Student: The target is a bacterial AlpA family phage regulatory protein: MRNRLLRSAVMDQRTPYKRERRRELEKLGLHPPRIMLSARCAVWLEQEVDRWQAALAAGCNESEVRELVGRMVAEREQGKTSA

The starting nanobody, numbered sequentially along its chain, is: QVQLQESGGGLVQAGGSLRLSCAASGNNYKPIRMGWYRQAPGKEREFVAGIDAVGSTTYADSVKGRFTISRDNAKNTVYLQMNSLKPEDTAVYYCAVMAILDEETLEYRTYWGQGTQVTVSS

Predicted starting complex, target first:
């Protein structure tokens, strides 16, 4: 399984949301949370973004998306996807 | 190849303190997140504390206010200061490091230490 990080430019290409809207969705628990490489460089786990995009394409509502993102955070805290 | 070596574990009475260290060695990697997990007998491994490349920290609710994570980037070392220890903190503590292997492709890998035992007696 390939483990890759996505930069903001790739996120811009993959989603209809602008960067500021993505930041707000992250705060609301409706978007995979970022990982900071530096003060000005955010990245996202490709596997999480893939799951999130699939949920949006399937027509999941906000409650379903929030549950999915919550599971992603829990998986990170169990050491399944990141430290 | 990256290797992680935890140290600082041991036996301590409740209310006491311990400081765990995790030194990373190896080449061709760039750490971006470092953290501590723990596993008590018969339980799943659980997150304890994490710190990212800019120093932002996250803690499990069970340790907030008692544990402090820090890192020394020059030494590739992450620390866990554990104060006000409780018997419930008894576990094997594992260091984990998420690192970029290639800055162009952003391929990453998570590395795990072998663990250090922390035992808190009442």
């Amino acid at each position: 399984m390939r483990n890759r990080l996505l930069r903001s430019a790739v996120m811009d290409q993959r989603t209809p949301y602008k960067r500021e809207r993505r930041r707000e969705l992250e705060k609301l628990g409706l978007h995979p949370p970022r990982i900071m490489l530096s003060a000005r460089c955010a990245v996202w786990l490709e596997q999480e973004v893939d799951r999130w995009q699939a949920a949006l394409a399937a027509g999941c509502n906000e409650s379903e998306v929030r549950e999915l993102v919550g599971r992603m955070v829990a998986e990170r805290e169990q050491g399944k996807t990141s430290a | 190849q990256v290797q992680l070596q935890e140290s600082g574990g041991g036996l301590v009475q409740a209310g006491g303190s311990l400081r765990l260290s995790c030194a990373a060695s190896g080449n061709n990697y760039k750490p971006i997140r470092m953290g501590w997990y723990r596993q008590a007998p018969g339980k799943e491994r659980e997150f304890v504390a994490g710190i990212d490349a800019v120093g932002s920290t996250t803690y499990a609710d069970s340790v907030k206010g008692r544990f402090t994570i820090s890192r020394d980037n020059a030494k590739n070392t992450v620390y866990l200061q554990m104060n006000s220890l409780k018997p419930e903190d008894t576990a094997v503590y594992y260091c984990a490091v998420m690192a970029i292997l290639d800055e162009e492709t952003l391929e990453y890998r998570t590395y795990w230490g072998q663990g250090t035992q922390v035992t808190v007696s009442s």

Tutor: All the structures and binding effects we discuss are computed predictions, not measurements.

Student: What does Y108F do in the binder's CDR3?

Tutor: The modelled interface improves, and this mutant becomes the baseline. Like tyrosine, F108 packs against target N3, R4, L5 and L45 and makes a backbone hydrogen bond with N3. The hydroxyl seems dispensable beside these leucines. Elsewhere, binder V54 gains contact with target A39, while binder E103 loses a hydrogen bond to target R7.

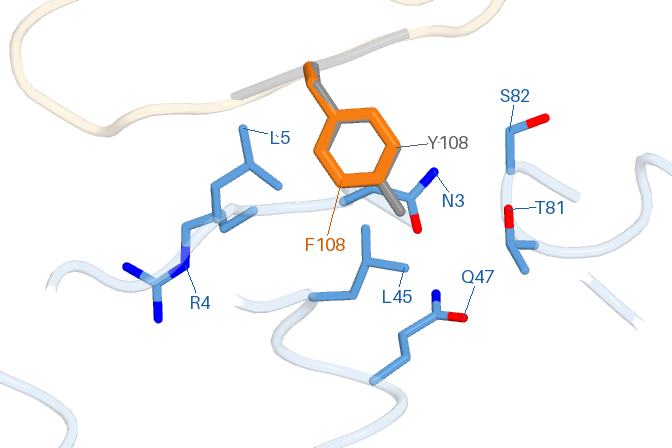
Y108F beside target N3, R4, L5 and L45, with the old side chain gray, the new one orange and target residues blue. Here and below, any dashes link polar atoms that lie close in one sampled model; a bond that most other predictions lack is treated as absent in the text.

Student: What about V54Q in CDR2?

Tutor: The modelled interface holds about level. Valine touches target S38 and A39, whereas glutamine keeps only S38. The binder's framework gains polar contacts with target Q78 and K80, but packing on target I35 and L37 thins, so the changes may cancel. Without an improvement, we keep the baseline.

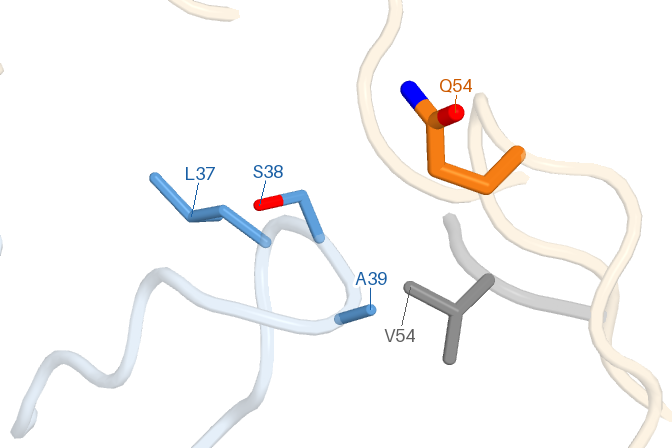
V54Q with target L37, S38 and A39.

Student: And I32L+R33L+I100L, spanning CDR1 and CDR3?

Tutor: The modelled interface deteriorates. Binder L32 still meets target L37, but L100 only grazes target L5 and L37, where isoleucine packs. Removing binder R33 takes a positive charge away from target R76, yet sacrifices packing on target I35. The lost packing may matter, though no substitution is isolated.

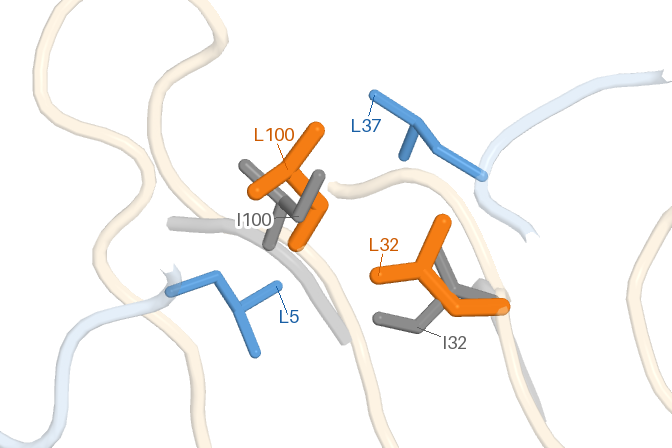
I32L and I100L with target L5 and L37.

Student: How does F108N fare?

Tutor: The modelled interface deteriorates sharply, and no reliable binding pose emerges. Asparagine is small and polar, so it probably cannot replace the ring's nonpolar contact with target L5 and L45.

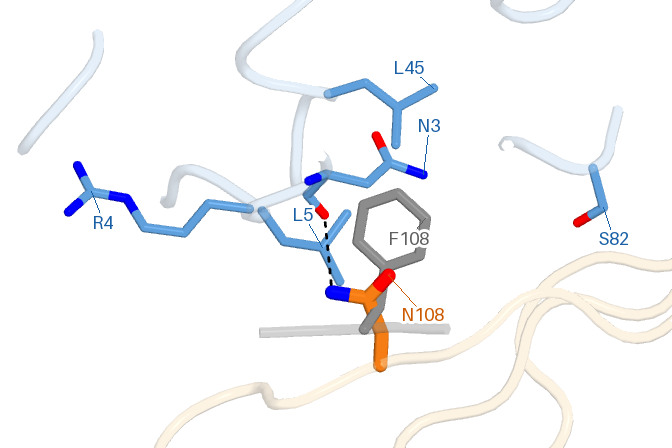
F108N with target N3, R4, L5 and L45.

Student: What happens with V54L+E107Y+F108L?

Tutor: There is a large deterioration in the modelled interface, leaving no trustworthy pose. In the baseline, binder V54 packs on target S38 and A39, and binder E107 merely brushes target N3 and R4. Leucine at 108 stays hydrophobic but lacks the broad ring, a plausible cause that I cannot separate from the other substitutions.

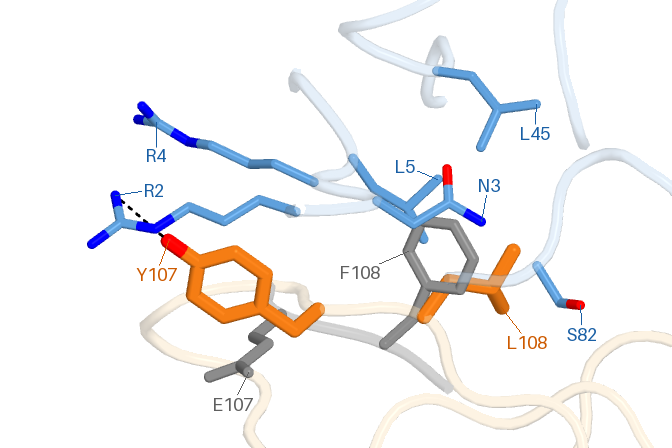
F108L and E107Y with target R2, N3, R4, L5 and L45.

Student: And L106Q+E107Q+F108N, all in CDR3?

Tutor: The modelled interface deteriorates severely, with the binder's placement uncertain. Binder L106 normally packs on target L5 and R7 and forms a backbone hydrogen bond with L5. Glutamine makes that position polar, but F108N alone already loses the pose, so we learn little about its neighbours.

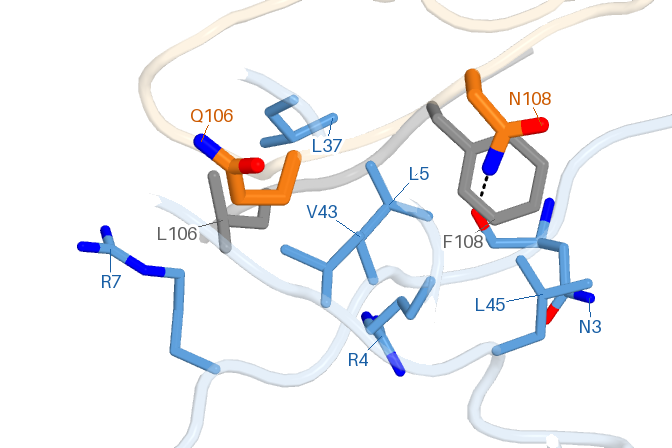
F108N and L106Q with target N3, R4, L5, R7, L37 and L45.

Student: What comes of R33K+T105K+F108L?

Tutor: A steep deterioration of the modelled interface, without a dependable pose. Lysine keeps the charge of binder R33, which rests on target I35. It also adds charge at binder 105, where threonine skims target R4 and L5. Repulsion from R4 is possible, but F108L is the suspect shared with the earlier leucine mutant.

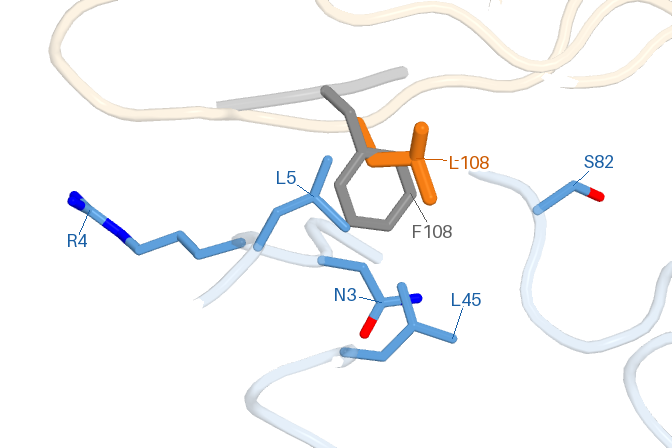
F108L with target N3, R4, L5 and L45.

Student: How about T58S+E107D+R109S?

Tutor: The modelled interface is essentially unchanged, so the baseline stays. Binder positions 58 and 109 make no lasting target contact before or after. D107 forms a salt bridge with target R4, which glutamate only brushes. The charges suit each other, but the combination brings no net benefit.

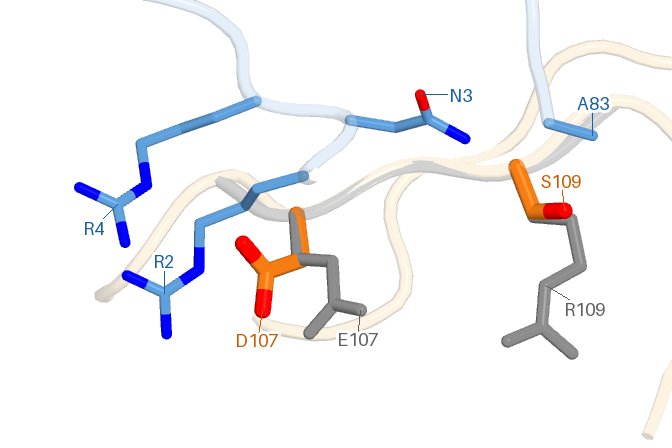
E107D and R109S with target R2, N3, R4 and A83.

Student: What does I32L+R33T+T105N give?

Tutor: The modelled interface deteriorates. Binder L32 adds target L5 and I35 to its L37 contact, and N105 stays peripheral. However, the short T33 hardly reaches target I35, and binder M98 loses I35 too. Poorer coverage of that hydrophobic residue could contribute, as could leucine's different shape at 32.

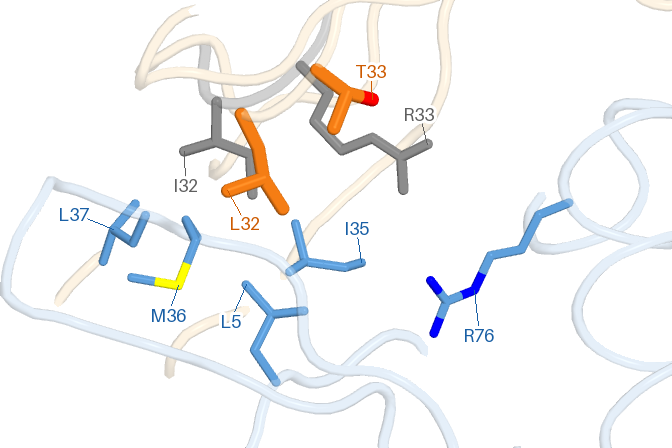
I32L and R33T with target L5, I35, M36, L37 and R76.

Student: What about F108M?

Tutor: Here the modelled interface deteriorates, though the pose survives. Methionine keeps the backbone bond to target N3 and packs on the same residues as phenylalanine, so the contacts do not explain the decline. A flat, rigid ring may fit that surface better than a flexible chain.

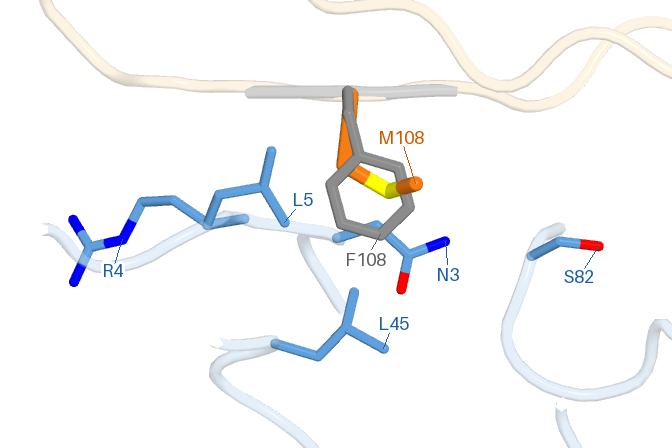
F108M with target N3, R4, L5 and L45.

Student: And K30R+E107D+T110N?

Tutor: The modelled interface improves greatly, making this the new baseline. Binder T110 only packs on target S82, whereas N110 also hydrogen-bonds to the backbone of target T81 and A83. An amide suits such exposed backbone groups. Binder R30 now grazes target L37, and D107 touches target R2, N3 and R4 only lightly. Elsewhere, binder R33 gains a hydrogen bond to target A83, and framework E44 and R45 bond to target Q78. Securing the target's tail is a plausible explanation, although N110 is not tested alone.

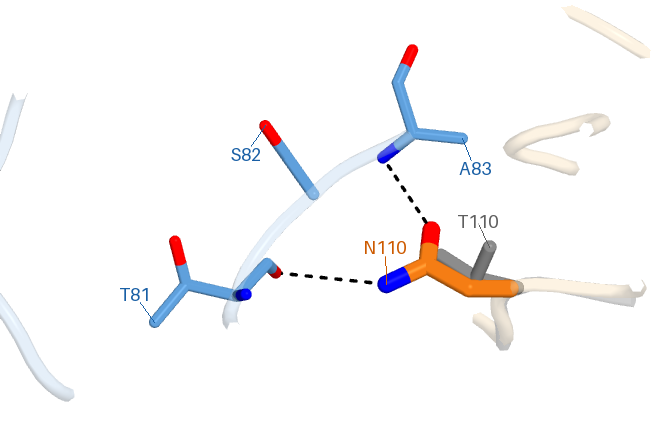
T110N with target T81, S82 and A83.

Student: How does P31F+D52F+T58K turn out?

Tutor: It makes the modelled interface deteriorate. None of the new side chains holds a steady target contact, and binder 52 loses its faint touch on target M36. Binder R33 and M98 both leave target I35, and binder V54 leaves target A39. Perhaps the added bulk disturbs neighbouring loops.

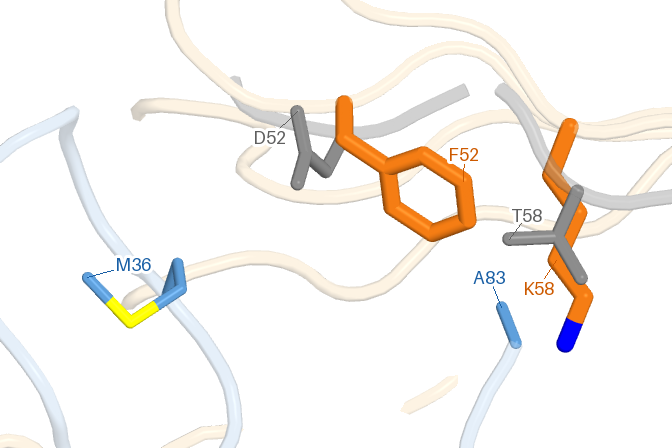
D52F and T58K with target M36 and A83.

Student: What is the effect of I100R+F108V+N110K?

Tutor: The modelled interface deteriorates drastically, and no convincing pose remains. Arginine brings charge to where binder I100 meets target L5 and L37, valine removes the ring at 108, and lysine replaces the amide that bonds to the target's tail. Any of these could be responsible.

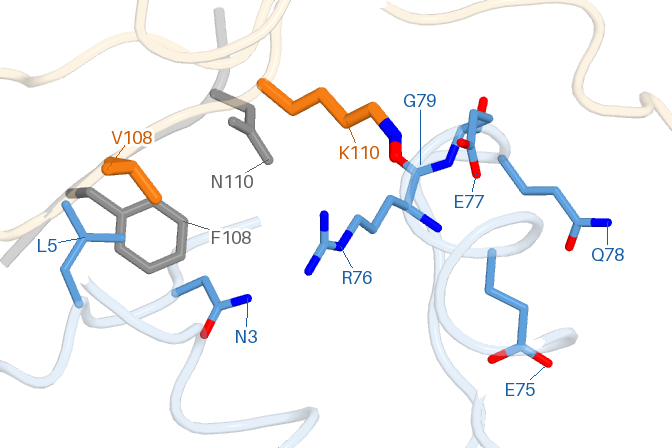
F108V and N110K with target N3, L5 and the stretch from E75 to G79.

Student: And E104Y+L106E+N110L?

Tutor: This brings a major deterioration of the modelled interface, with no settled pose. Binder E104 has only a glancing contact with target R7, but L106 packs on target L5, R7 and L37. Glutamate probably suits those leucines poorly, and leucine at binder 110 has no side-chain hydrogen bonds to offer target T81 or A83. Their separate effects are unknown.

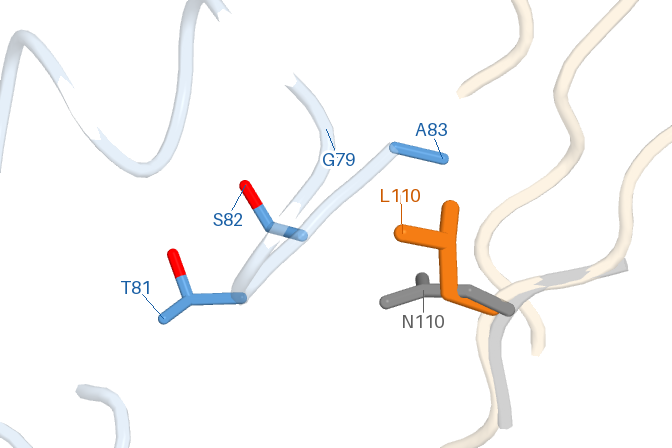
N110L, laid onto the baseline's pose, with target G79, T81, S82 and A83.

Student: What does I32L do on its own?

Tutor: The modelled interface deteriorates markedly. Leucine keeps target L37 and even adds I35, but framework Y37, E44 and R45 of the binder all lose contacts with target Q78. Moving the side chain's branch point may shift how the whole binder sits. This substitution could also have contributed in both earlier mutants containing it.

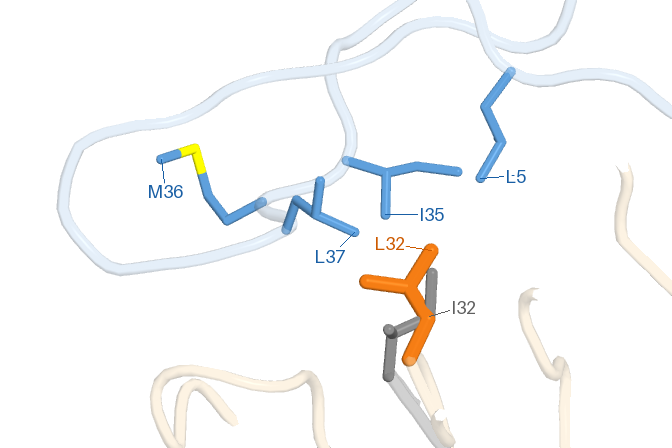
I32L with target L5, I35, M36 and L37.

Student: What about M98Y+D107S+F108L?

Tutor: The modelled interface deteriorates heavily, leaving the pose unresolved. Binder M98 sits among target L5, I35, S82 and A83, where a rigid tyrosine might not fit, and serine removes a negative charge near target R2 and R4. Still, every mutant with F108L loses its pose, so neither companion can be blamed with confidence.

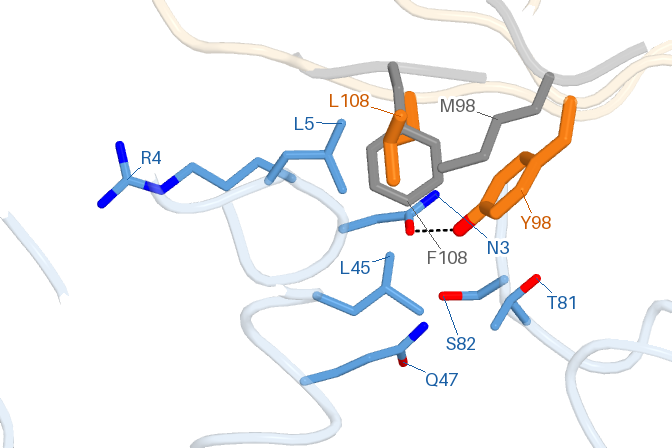
F108L and M98Y with target N3, R4, L5, L45, T81 and S82.

Student: How does L106V do?

Tutor: The modelled interface deteriorates by a wide margin. Valine preserves the backbone bond to target L5 and the packing on L5 and R7, but no longer reaches target L37. Binder I100 also loses target L5. Hydrophobicity alone seems insufficient here, and leucine's length probably matters.

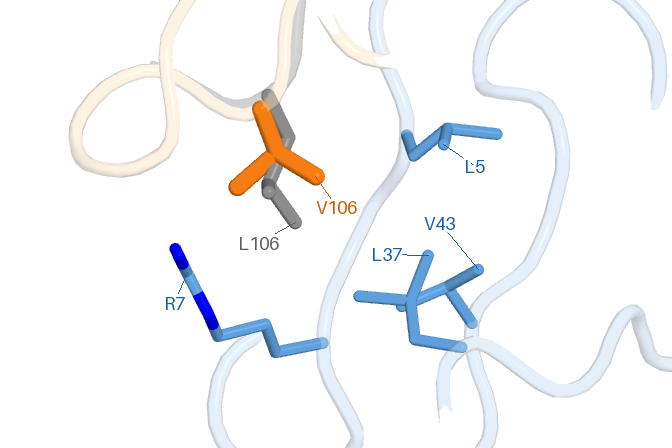
L106V with target L5, R7, L37 and V43.

Student: And P31F+T58K+R109S?

Tutor: The modelled interface improves, and the baseline takes on all these substitutions. Binder K58 forms a salt bridge with target E77, where threonine has no stable contact, while F31 and S109 stay clear of the target. The gain comes despite binder R33 losing its hydrogen bond to target A83 and binder I100 losing target L5. The bridge is a likely contributor, but it is absent when P31F+T58K accompanies D52F, so context seems to matter.

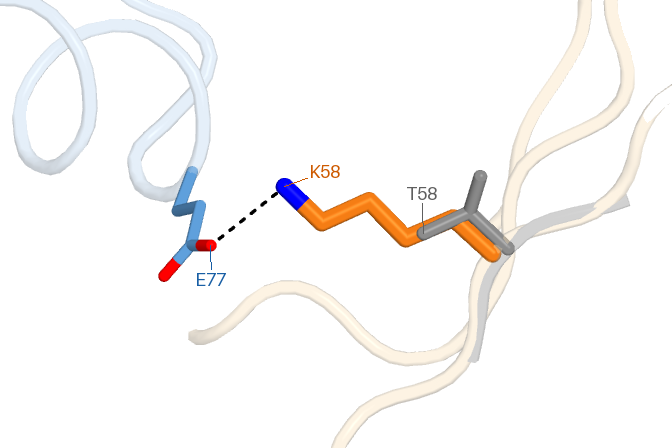
T58K with target E77.

Student: What happens with I100T?

Tutor: The modelled interface deteriorates substantially. Binder I100 packs on target L37, whereas the smaller, more polar threonine keeps no steady contact. Binder E104 also loses a hydrogen bond to target R7. Binder R30 and R33 gain bonds to the backbone of target L37 and A83 respectively, but these apparently cannot make up for the losses.

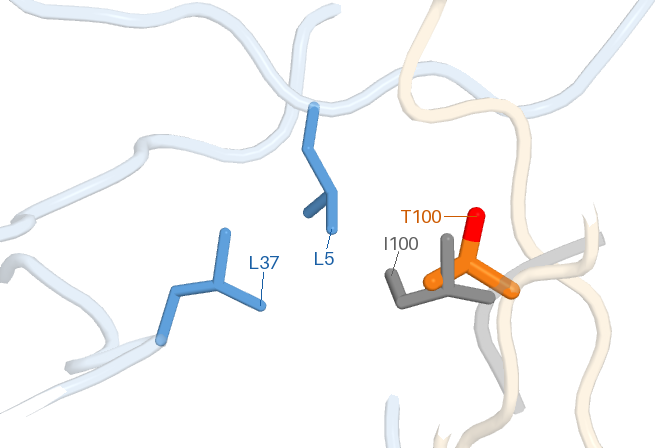
I100T with target L5 and L37.

Student: Which design comes out best overall?

Tutor: The one carrying K30R+P31F+T58K+E107D+Y108F+R109S+T110N, whose modelled interface is confidently placed and greatly improved over the start.

Its sequence is: QVQLQESGGGLVQAGGSLRLSCAASGNNYRFIRMGWYRQAPGKEREFVAGIDAVGSTKYADSVKGRFTISRDNAKNTVYLQMNSLKPEDTAVYYCAVMAILDEETLDFSNYWGQGTQVTVSS

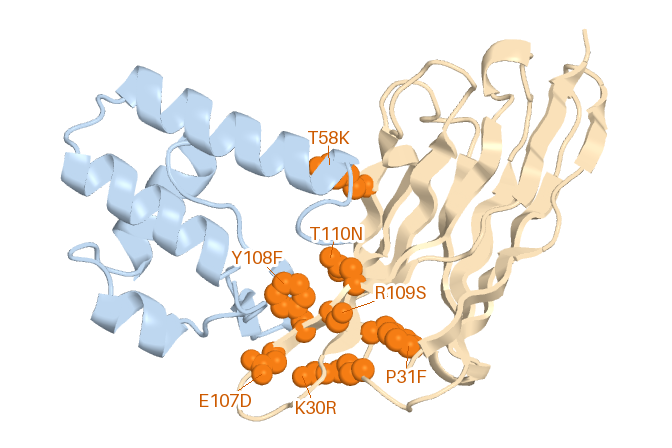
The whole final complex, with the target pale blue, the binder pale orange and the side chains that differ from the start as orange spheres.

Student: So what does this target want from a binder?

Tutor: The predictions favor a CDR3 that pairs its backbone with target N3 and L5 while covering the nearby hydrophobic surface. At binder 108 they favor phenylalanine against target L5 and L45, ahead of tyrosine and then methionine. Target L37 is best served by binder I32, I100 and L106, and even the modest substitutions I32L, I100T and L106V each carry a large predicted cost. The better designs also keep binder R33 and M98 on target I35.

Around that core, the predictions favor polar partners: binder N110 for the backbone of target T81 and A83, and binder K58 for target E77, though both are supported only in combinations. Binder framework residues Y37, F47 and W112 hold target R76 to G79 and are never varied.

Avoid removing the ring at binder 108, or shortening, reshaping or adding polarity to the side chains on target L37. In these predictions, an extra hydrogen bond or salt bridge does not guarantee a gain, and close hydrophobic fit is the thing to preserve.